A nanobody against a Sneathia thioredoxin

The target is the thiol reductase thioredoxin of Sneathia.

Target sequence: MTNYEEYLKFGSDSDKEKQVQMLKEINISSKYTDIIKSISSEKNLLIFAEPFCPDCRILVAIVERIRALNPNGINVEYLSREKNFGKLNMLSSDNRIPCVFRVDGIKIKKILEEYPSELEVTDEVKKEYREGKYTDLIIKVLLNALKSE

Starting nanobody, numbered sequentially along the chain: QVQLVESGGGSVQAGGSLRLSCAASGNTLSGYLMGWFRQAPGKEREGVAALNGLLGSTYYADSVKGRFTVSLDNAKNTVYLQMNSLKPEDTALYYCAAGKLWDGSGSNPFDGFNYWGQGTQVTVSA

Co-folded model of the target and the binder:
Amino acid sequence: MTNYEEYLKFGSDSDKEKQVQMLKEINISSKYTDIIKSISSEKNLLIFAEPFCPDCRILVAIVERIRALNPNGINVEYLSREKNFGKLNMLSSDNRIPCVFRVDGIKIKKILEEYPSELEVTDEVKKEYREGKYTDLIIKVLLNALKSE
Amino acid sequence: QVQLVESGGGSVQAGGSLRLSCAASGNTLSGYLMGWFRQAPGKEREGVAALNGLLGSTYYADSVKGRFTVSLDNAKNTVYLQMNSLKPEDTALYYCAAGKLWDGSGSNPFDGFNYWGQGTQVTVSA
Repeated sequence: MTNYEEYLKFGSDSDKEKQVQMLKEINISSKYTDIIKSISSEKNLLIFAEPFCPDCRILVAIVERIRALNPNGINVEYLSREKNFGKLNMLSSDNRIPCVFRVDGIKIKKILEEYPSELEVTDEVKKEYREGKYTDLIIKVLLNALKSE
Repeated sequence: QVQLVESGGGSVQAGGSLRLSCAASGNTLSGYLMGWFRQAPGKEREGVAALNGLLGSTYYADSVKGRFTVSLDNAKNTVYLQMNSLKPEDTALYYCAAGKLWDGSGSNPFDGFNYWGQGTQVTVSA
């Protein structure tokens, strides 16, 4: 299983530093703490991401904060696009990253491709996204996926 | 756009073994959920075993768990059902089926199969 430590190795030392810094800086509201801790039974996420990608760094930072609050209930596996292109091509519309899937035994459910579907993506939105301005939206998408049966 | 053809059925005495094959054409099985189903005369079709072609995970009905094994050979684009310790109640027409990996609604591992083979008969005599 490829965890966050292994994910950090997918990129250069510079990419790793940017990811680690993003994890420190991301502002996550405490209003989600009780909901995250209440997620029962093991929930498994499969995430295609690489540290060179600024959109991936935001998503992974949020995911790791969520996982840290409920490490027994939330499991995350990271796959690089470079070494897993075949799987990404089968699961995604356009091979772009990040992508998030929930895995339940033999079933896979797509949660997120690149950006939340609610966003009309413009250059302005991309800039704001990479600044962390859509963190609450991303958290809500992930929590909806983790709470459903 | 996947086409499925089962083979390997036949007659065997209780306690015996058979291996069913399901050859696929039109697409690679690594992009699908694969399943084996069976239907005895006068009974509803039931799921037997399922395999996620991409992740390799499997699921088995309680009635066959420990006796049957599903596997995928990507090079031959073929899914197998190894049936051991066969019982007369395993007698049925066995179907190979395929479905989309993205069927995330519902928790039933045997839902969401859209492509079906013609079936192969397995008969287990006492």

All structures and binding changes are computed, not measured in the laboratory.

As a variant of the starting design, T28I is predicted to bind about equally well. Binder Thr28, in CDR1, only grazes target Met90, and the more hydrophobic isoleucine does no more. The starting design remains the running best.

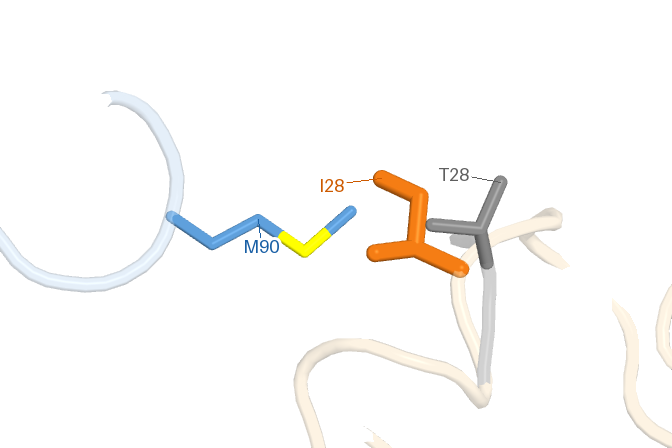
T28I beside target Met90, with the old side chain gray, the new one orange and target residues blue. Here and below, any dashes link polar atoms that lie close in one sampled model; the description keeps to bonds found in a majority of the models.

For T28N, predicted binding holds. The polar asparagine loses even the faint touch on target Met90, suggesting that this contact contributes little. The replacement is not kept.

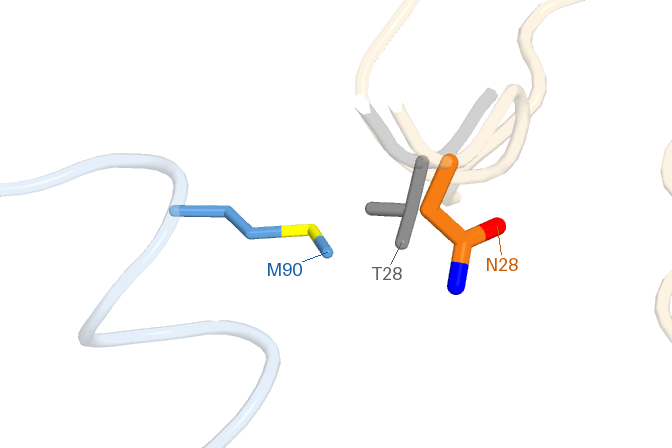
T28N beside target Met90.

Mutant W102F has enhanced predicted binding. In CDR3, tryptophan lies against target Met90, Leu91 and Lys110. Phenylalanine gives up Met90, keeps the others and reaches Phe101, Ile108 and Lys109, so the smaller ring appears to fit better between the target's helix and strands. Binder Leu54 picks up Met90, while Leu33 and Leu55 lose some packing and Asp103 loses its salt bridge to target Lys107. This becomes the running best.

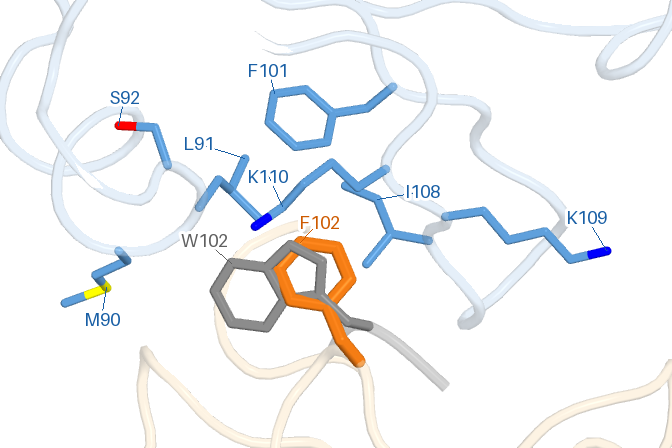
W102F among target Leu91, Phe101, Ile108, Lys109 and Lys110.

As a variant of the running best, G31V is a weaker predicted binder. Valine turns a glancing CDR1 contact with target Met90 into real packing, and binder Leu33 settles against target Ile106. These gains do not explain the loss; perhaps the loop needs glycine's backbone freedom.

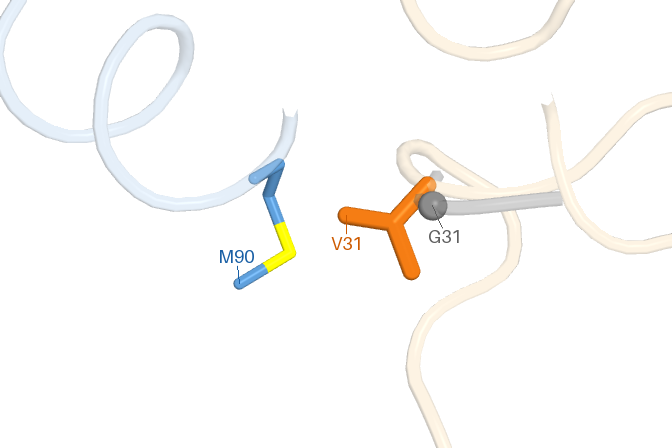
G31V beside target Met90.

With T28G and A50V together, predicted binding worsens. Gly28 loses touch with target Met90, while Val50 in CDR2 presses on target Ile106, which alanine only brushed. Crowding or a looser CDR1 could be responsible, but neither replacement is tested alone.

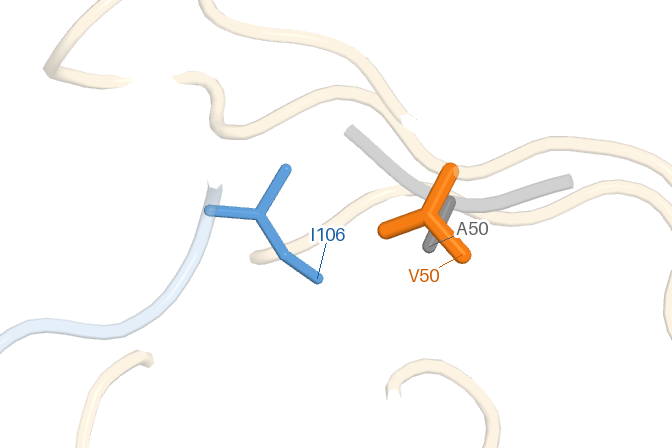
A50V beside target Ile106.

Mutant N52L with L54F has greatly diminished predicted binding. In the running best's CDR2, Asn52 hydrogen-bonds to the backbone of target Ile106, and Leu54 rests on the helix residues Lys87, Met90 and Leu91. Leucine cannot make that side-chain bond, and phenylalanine needs more room. Either may matter, but the variant cannot be placed reliably on the target.

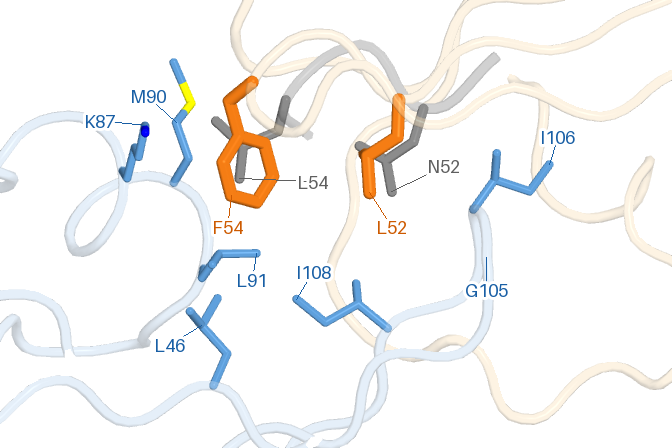
L54F and N52L with target Lys87, Met90, Leu91 and Ile106.

The variant combining L33P, L101F and P109R is a far weaker predicted binder. Originally, Leu33 in CDR1 skims target Ile106 and Lys107, while in CDR3 Leu101 skims Leu91 and Ile108 and Pro109 lies against Ile106. No dependable bound arrangement emerges for the variant. Adding one proline and removing another may reshape both loops, though the blame cannot be assigned.

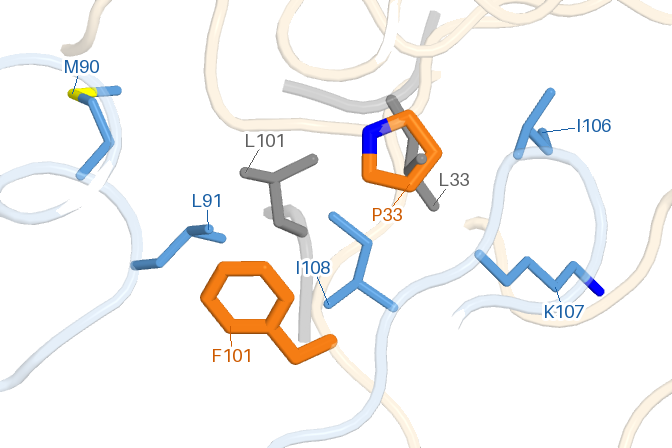
L101F and L33P with target Leu91, Ile106, Lys107 and Ile108.

For K100F with F102W, predicted binding worsens sharply. Binder position 100, in CDR3, makes no lasting target contact with either side chain. The restored tryptophan merely grazes target Met90 and Ile108, surrendering phenylalanine's broad packing. This agrees with the earlier preference for phenylalanine, although K100F may contribute.

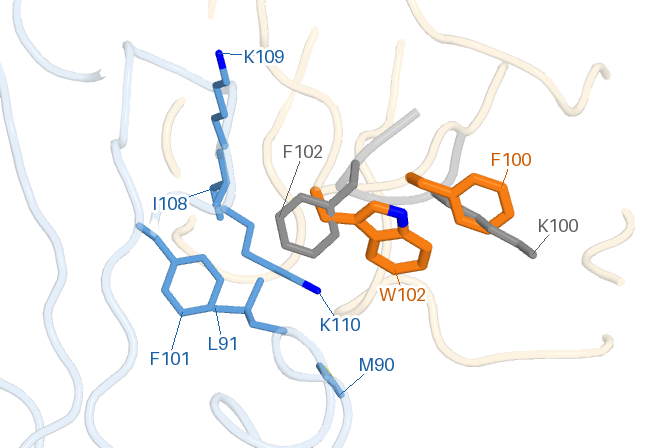
F102W and K100F with target Met90, Leu91, Phe101 and Ile108.

Mutant L101I, D103T and P109D, all in CDR3, has diminished predicted binding. Ile101 sits as lightly on the target as leucine did, and Thr103 trades a faint contact with target Lys107 for faint ones with Ile108 and Lys109. Asp109 meets Lys107 without a salt bridge and abandons proline's packing on Ile106, while binder Phe102 loses target Lys109. The lost packing is a plausible cause.

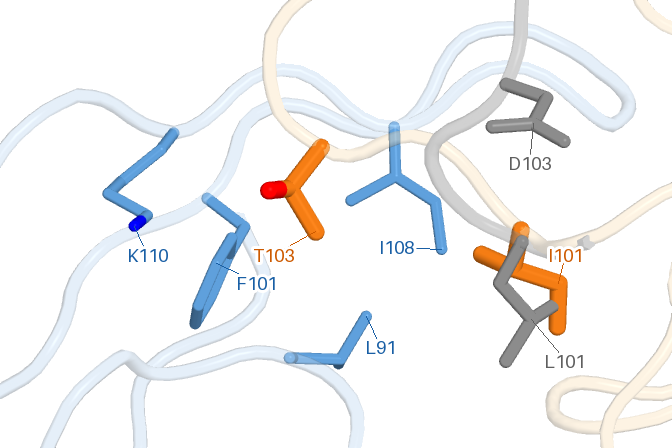
D103T and L101I with target Leu91, Phe101, Ile108 and Lys110, the old binder laid onto the new pose.

As a variant of the running best, G31A with K100G and F102W is expected to bind much more weakly. Ala31 brushes target Met90 as glycine did, Gly100 stays clear of the target, and tryptophan this time reaches the same residues as phenylalanine. The contacts therefore leave the loss unexplained; ring fit or altered loop flexibility may be involved.

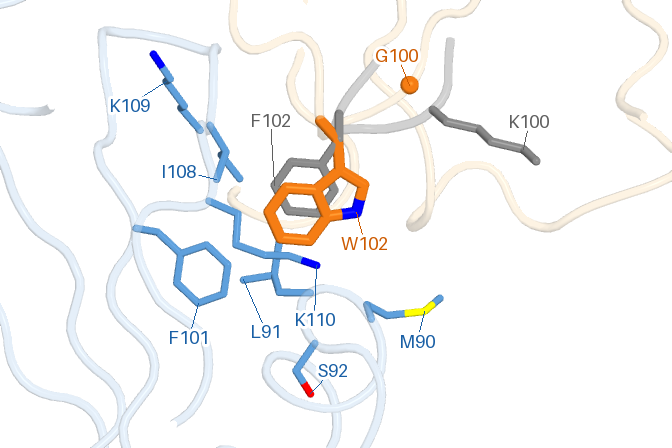
F102W and K100G with target Leu91, Phe101, Ile108, Lys109 and Lys110.

With T58S, F102R and N108Y, predicted binding worsens. Binder positions 58 in CDR2 and 108 in CDR3 remain marginal, near target Ile106 and Lys107 respectively. Arg102 forms hydrogen bonds with the backbone of target Asn89 and Met90, but the ring's packing is gone, as is the backbone bond from binder Asp111 to target Lys107. The new polar contacts seem a poor substitute for the hydrophobic fit.

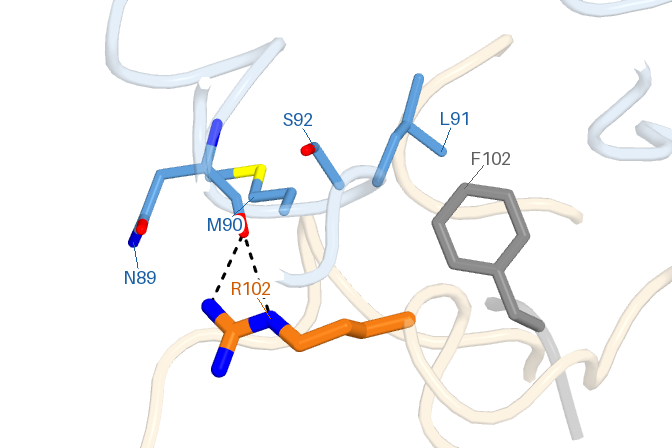
F102R with target Asn89, Met90, Leu91 and Ser92, the old binder laid onto the new pose.

Mutant F102Y with N108Q shows diminished predicted binding. Gln108, like asparagine, only skims target Lys107. Tyr102 holds no stable contact, and binder Pro109 leaves target Ile106. Tyrosine's hydroxyl may be unwelcome in the largely nonpolar site that phenylalanine occupies, though this pair does not isolate its effect.

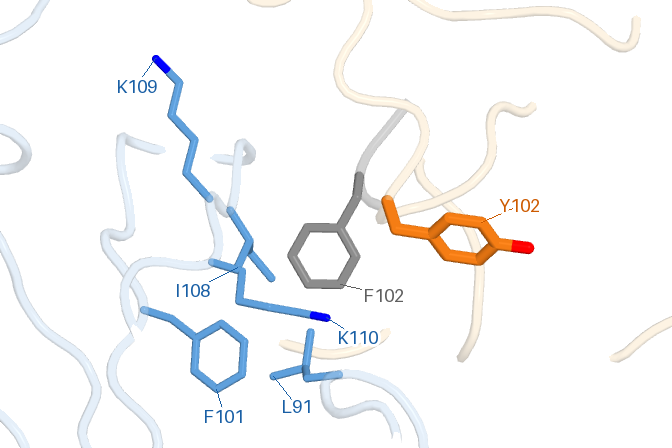
F102Y with target Leu91, Phe101, Ile108, Lys109 and Lys110.

As a variant of the running best, L54Y is a far weaker predicted binder. Tyrosine keeps this CDR2 position's contacts with target Lys87, Met90 and Leu91 and adds Ile108, so lost contacts are not the explanation. The earlier variant with phenylalanine here also fares badly, which suggests that an aromatic ring sits poorly against this helix.

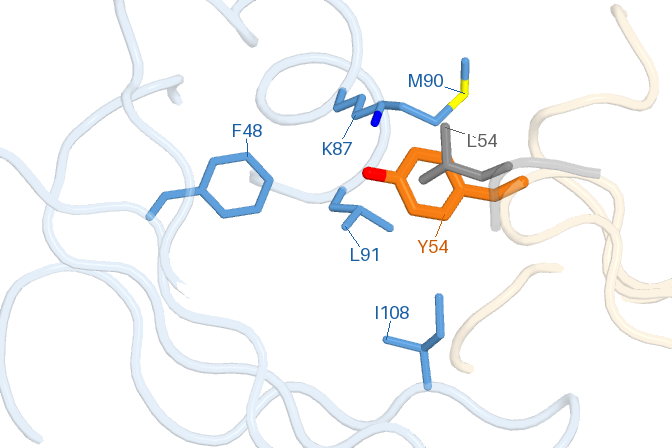
L54Y among target Phe48, Lys87, Met90, Leu91 and Ile108.

For L33I with S57R, predicted binding improves. In CDR1, isoleucine packs against target Ile106, which leucine only grazed. In CDR2, arginine preserves serine's hydrogen bond to the backbone of target Gly105 and its contact with Ile106, while its long side chain also lies along Val103 and Gly105. Binder Leu55 regains target Ile108. The pair appears to enclose the target loop more snugly, and both replacements enter the running best.

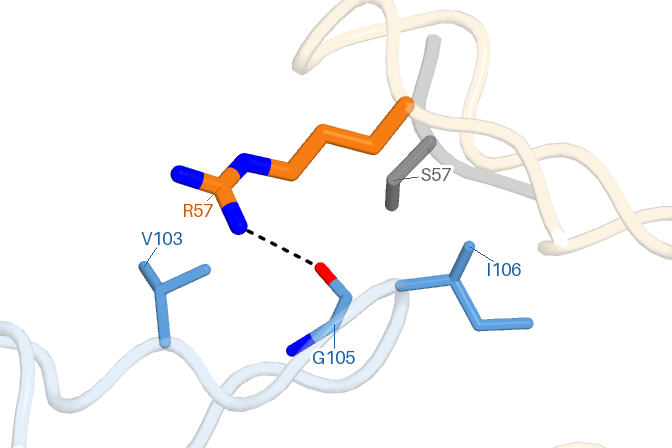
S57R with target Val103, Gly105 and Ile106.

Mutant G56S, L101I and G106F has enhanced predicted binding. Ser56 in CDR2, like glycine, stays off the target, and Ile101 in CDR3 keeps only a light touch on target Ile108. Further along CDR3, Phe106 replaces a glycine that had no steady contact and spreads over target Arg102, Val103, Asp104, Lys107 and Lys109, whose long lysine and arginine chains can offer a ring nonpolar surface. Binder Pro109 leaves target Ile106, but backbone hydrogen bonds now link binder Phe102 and Gly104 to target Lys109, and binder Ser105 to target Lys107. G106F is the likeliest contributor, though it is not tested alone. All three are kept.

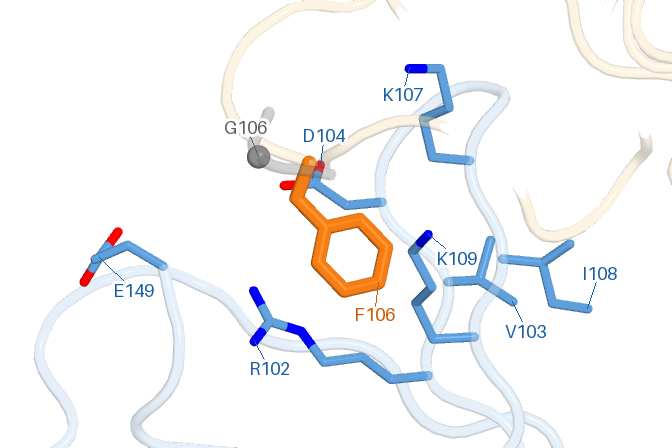
G106F among target Arg102, Val103, Asp104, Lys107 and Lys109.

The best design overall carries L33I, G56S, S57R, L101I, W102F and G106F. Its interface is modelled with confidence, and it is predicted to bind far better than the start.

Final sequence: QVQLVESGGGSVQAGGSLRLSCAASGNTLSGYIMGWFRQAPGKEREGVAALNGLLSRTYYADSVKGRFTVSLDNAKNTVYLQMNSLKPEDTALYYCAAGKIFDGSFSNPFDGFNYWGQGTQVTVSA

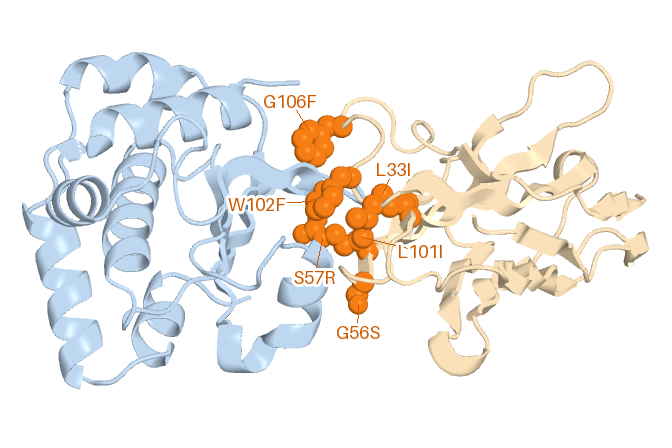
The final complex, with the target pale blue, the binder pale orange and the side chains that differ from the start as orange spheres.

The predictions favor a binder that grips the target's Gly105–Ile106 loop and adjoining strands while covering the helix at Lys87, Met90 and Leu91. Binder position 102 does best as phenylalanine, between target Leu91, Phe101 and Ile108, and position 54 as leucine against the helix. Around the loop, the favored design has aliphatic Ile33 and Leu55, with Asn52 and the long Arg57 hydrogen-bonding to the target backbone. In CDR3, it lays an aromatic Phe106 across the strands, makes backbone hydrogen bonds to target Lys107 and Lys109, and pairs acidic Asp111 with Lys107.

The predictions discourage larger or more polar side chains at binder position 102, aromatic rings at 54 and valine at 31. Changes at 50, 52, 100 and 109 occur only in unfavorable combinations, so their individual costs are uncertain, while position 28 tolerates both isoleucine and asparagine. Added contact alone does not ensure better predicted binding; the side chain apparently has to suit the shape and polarity of its site.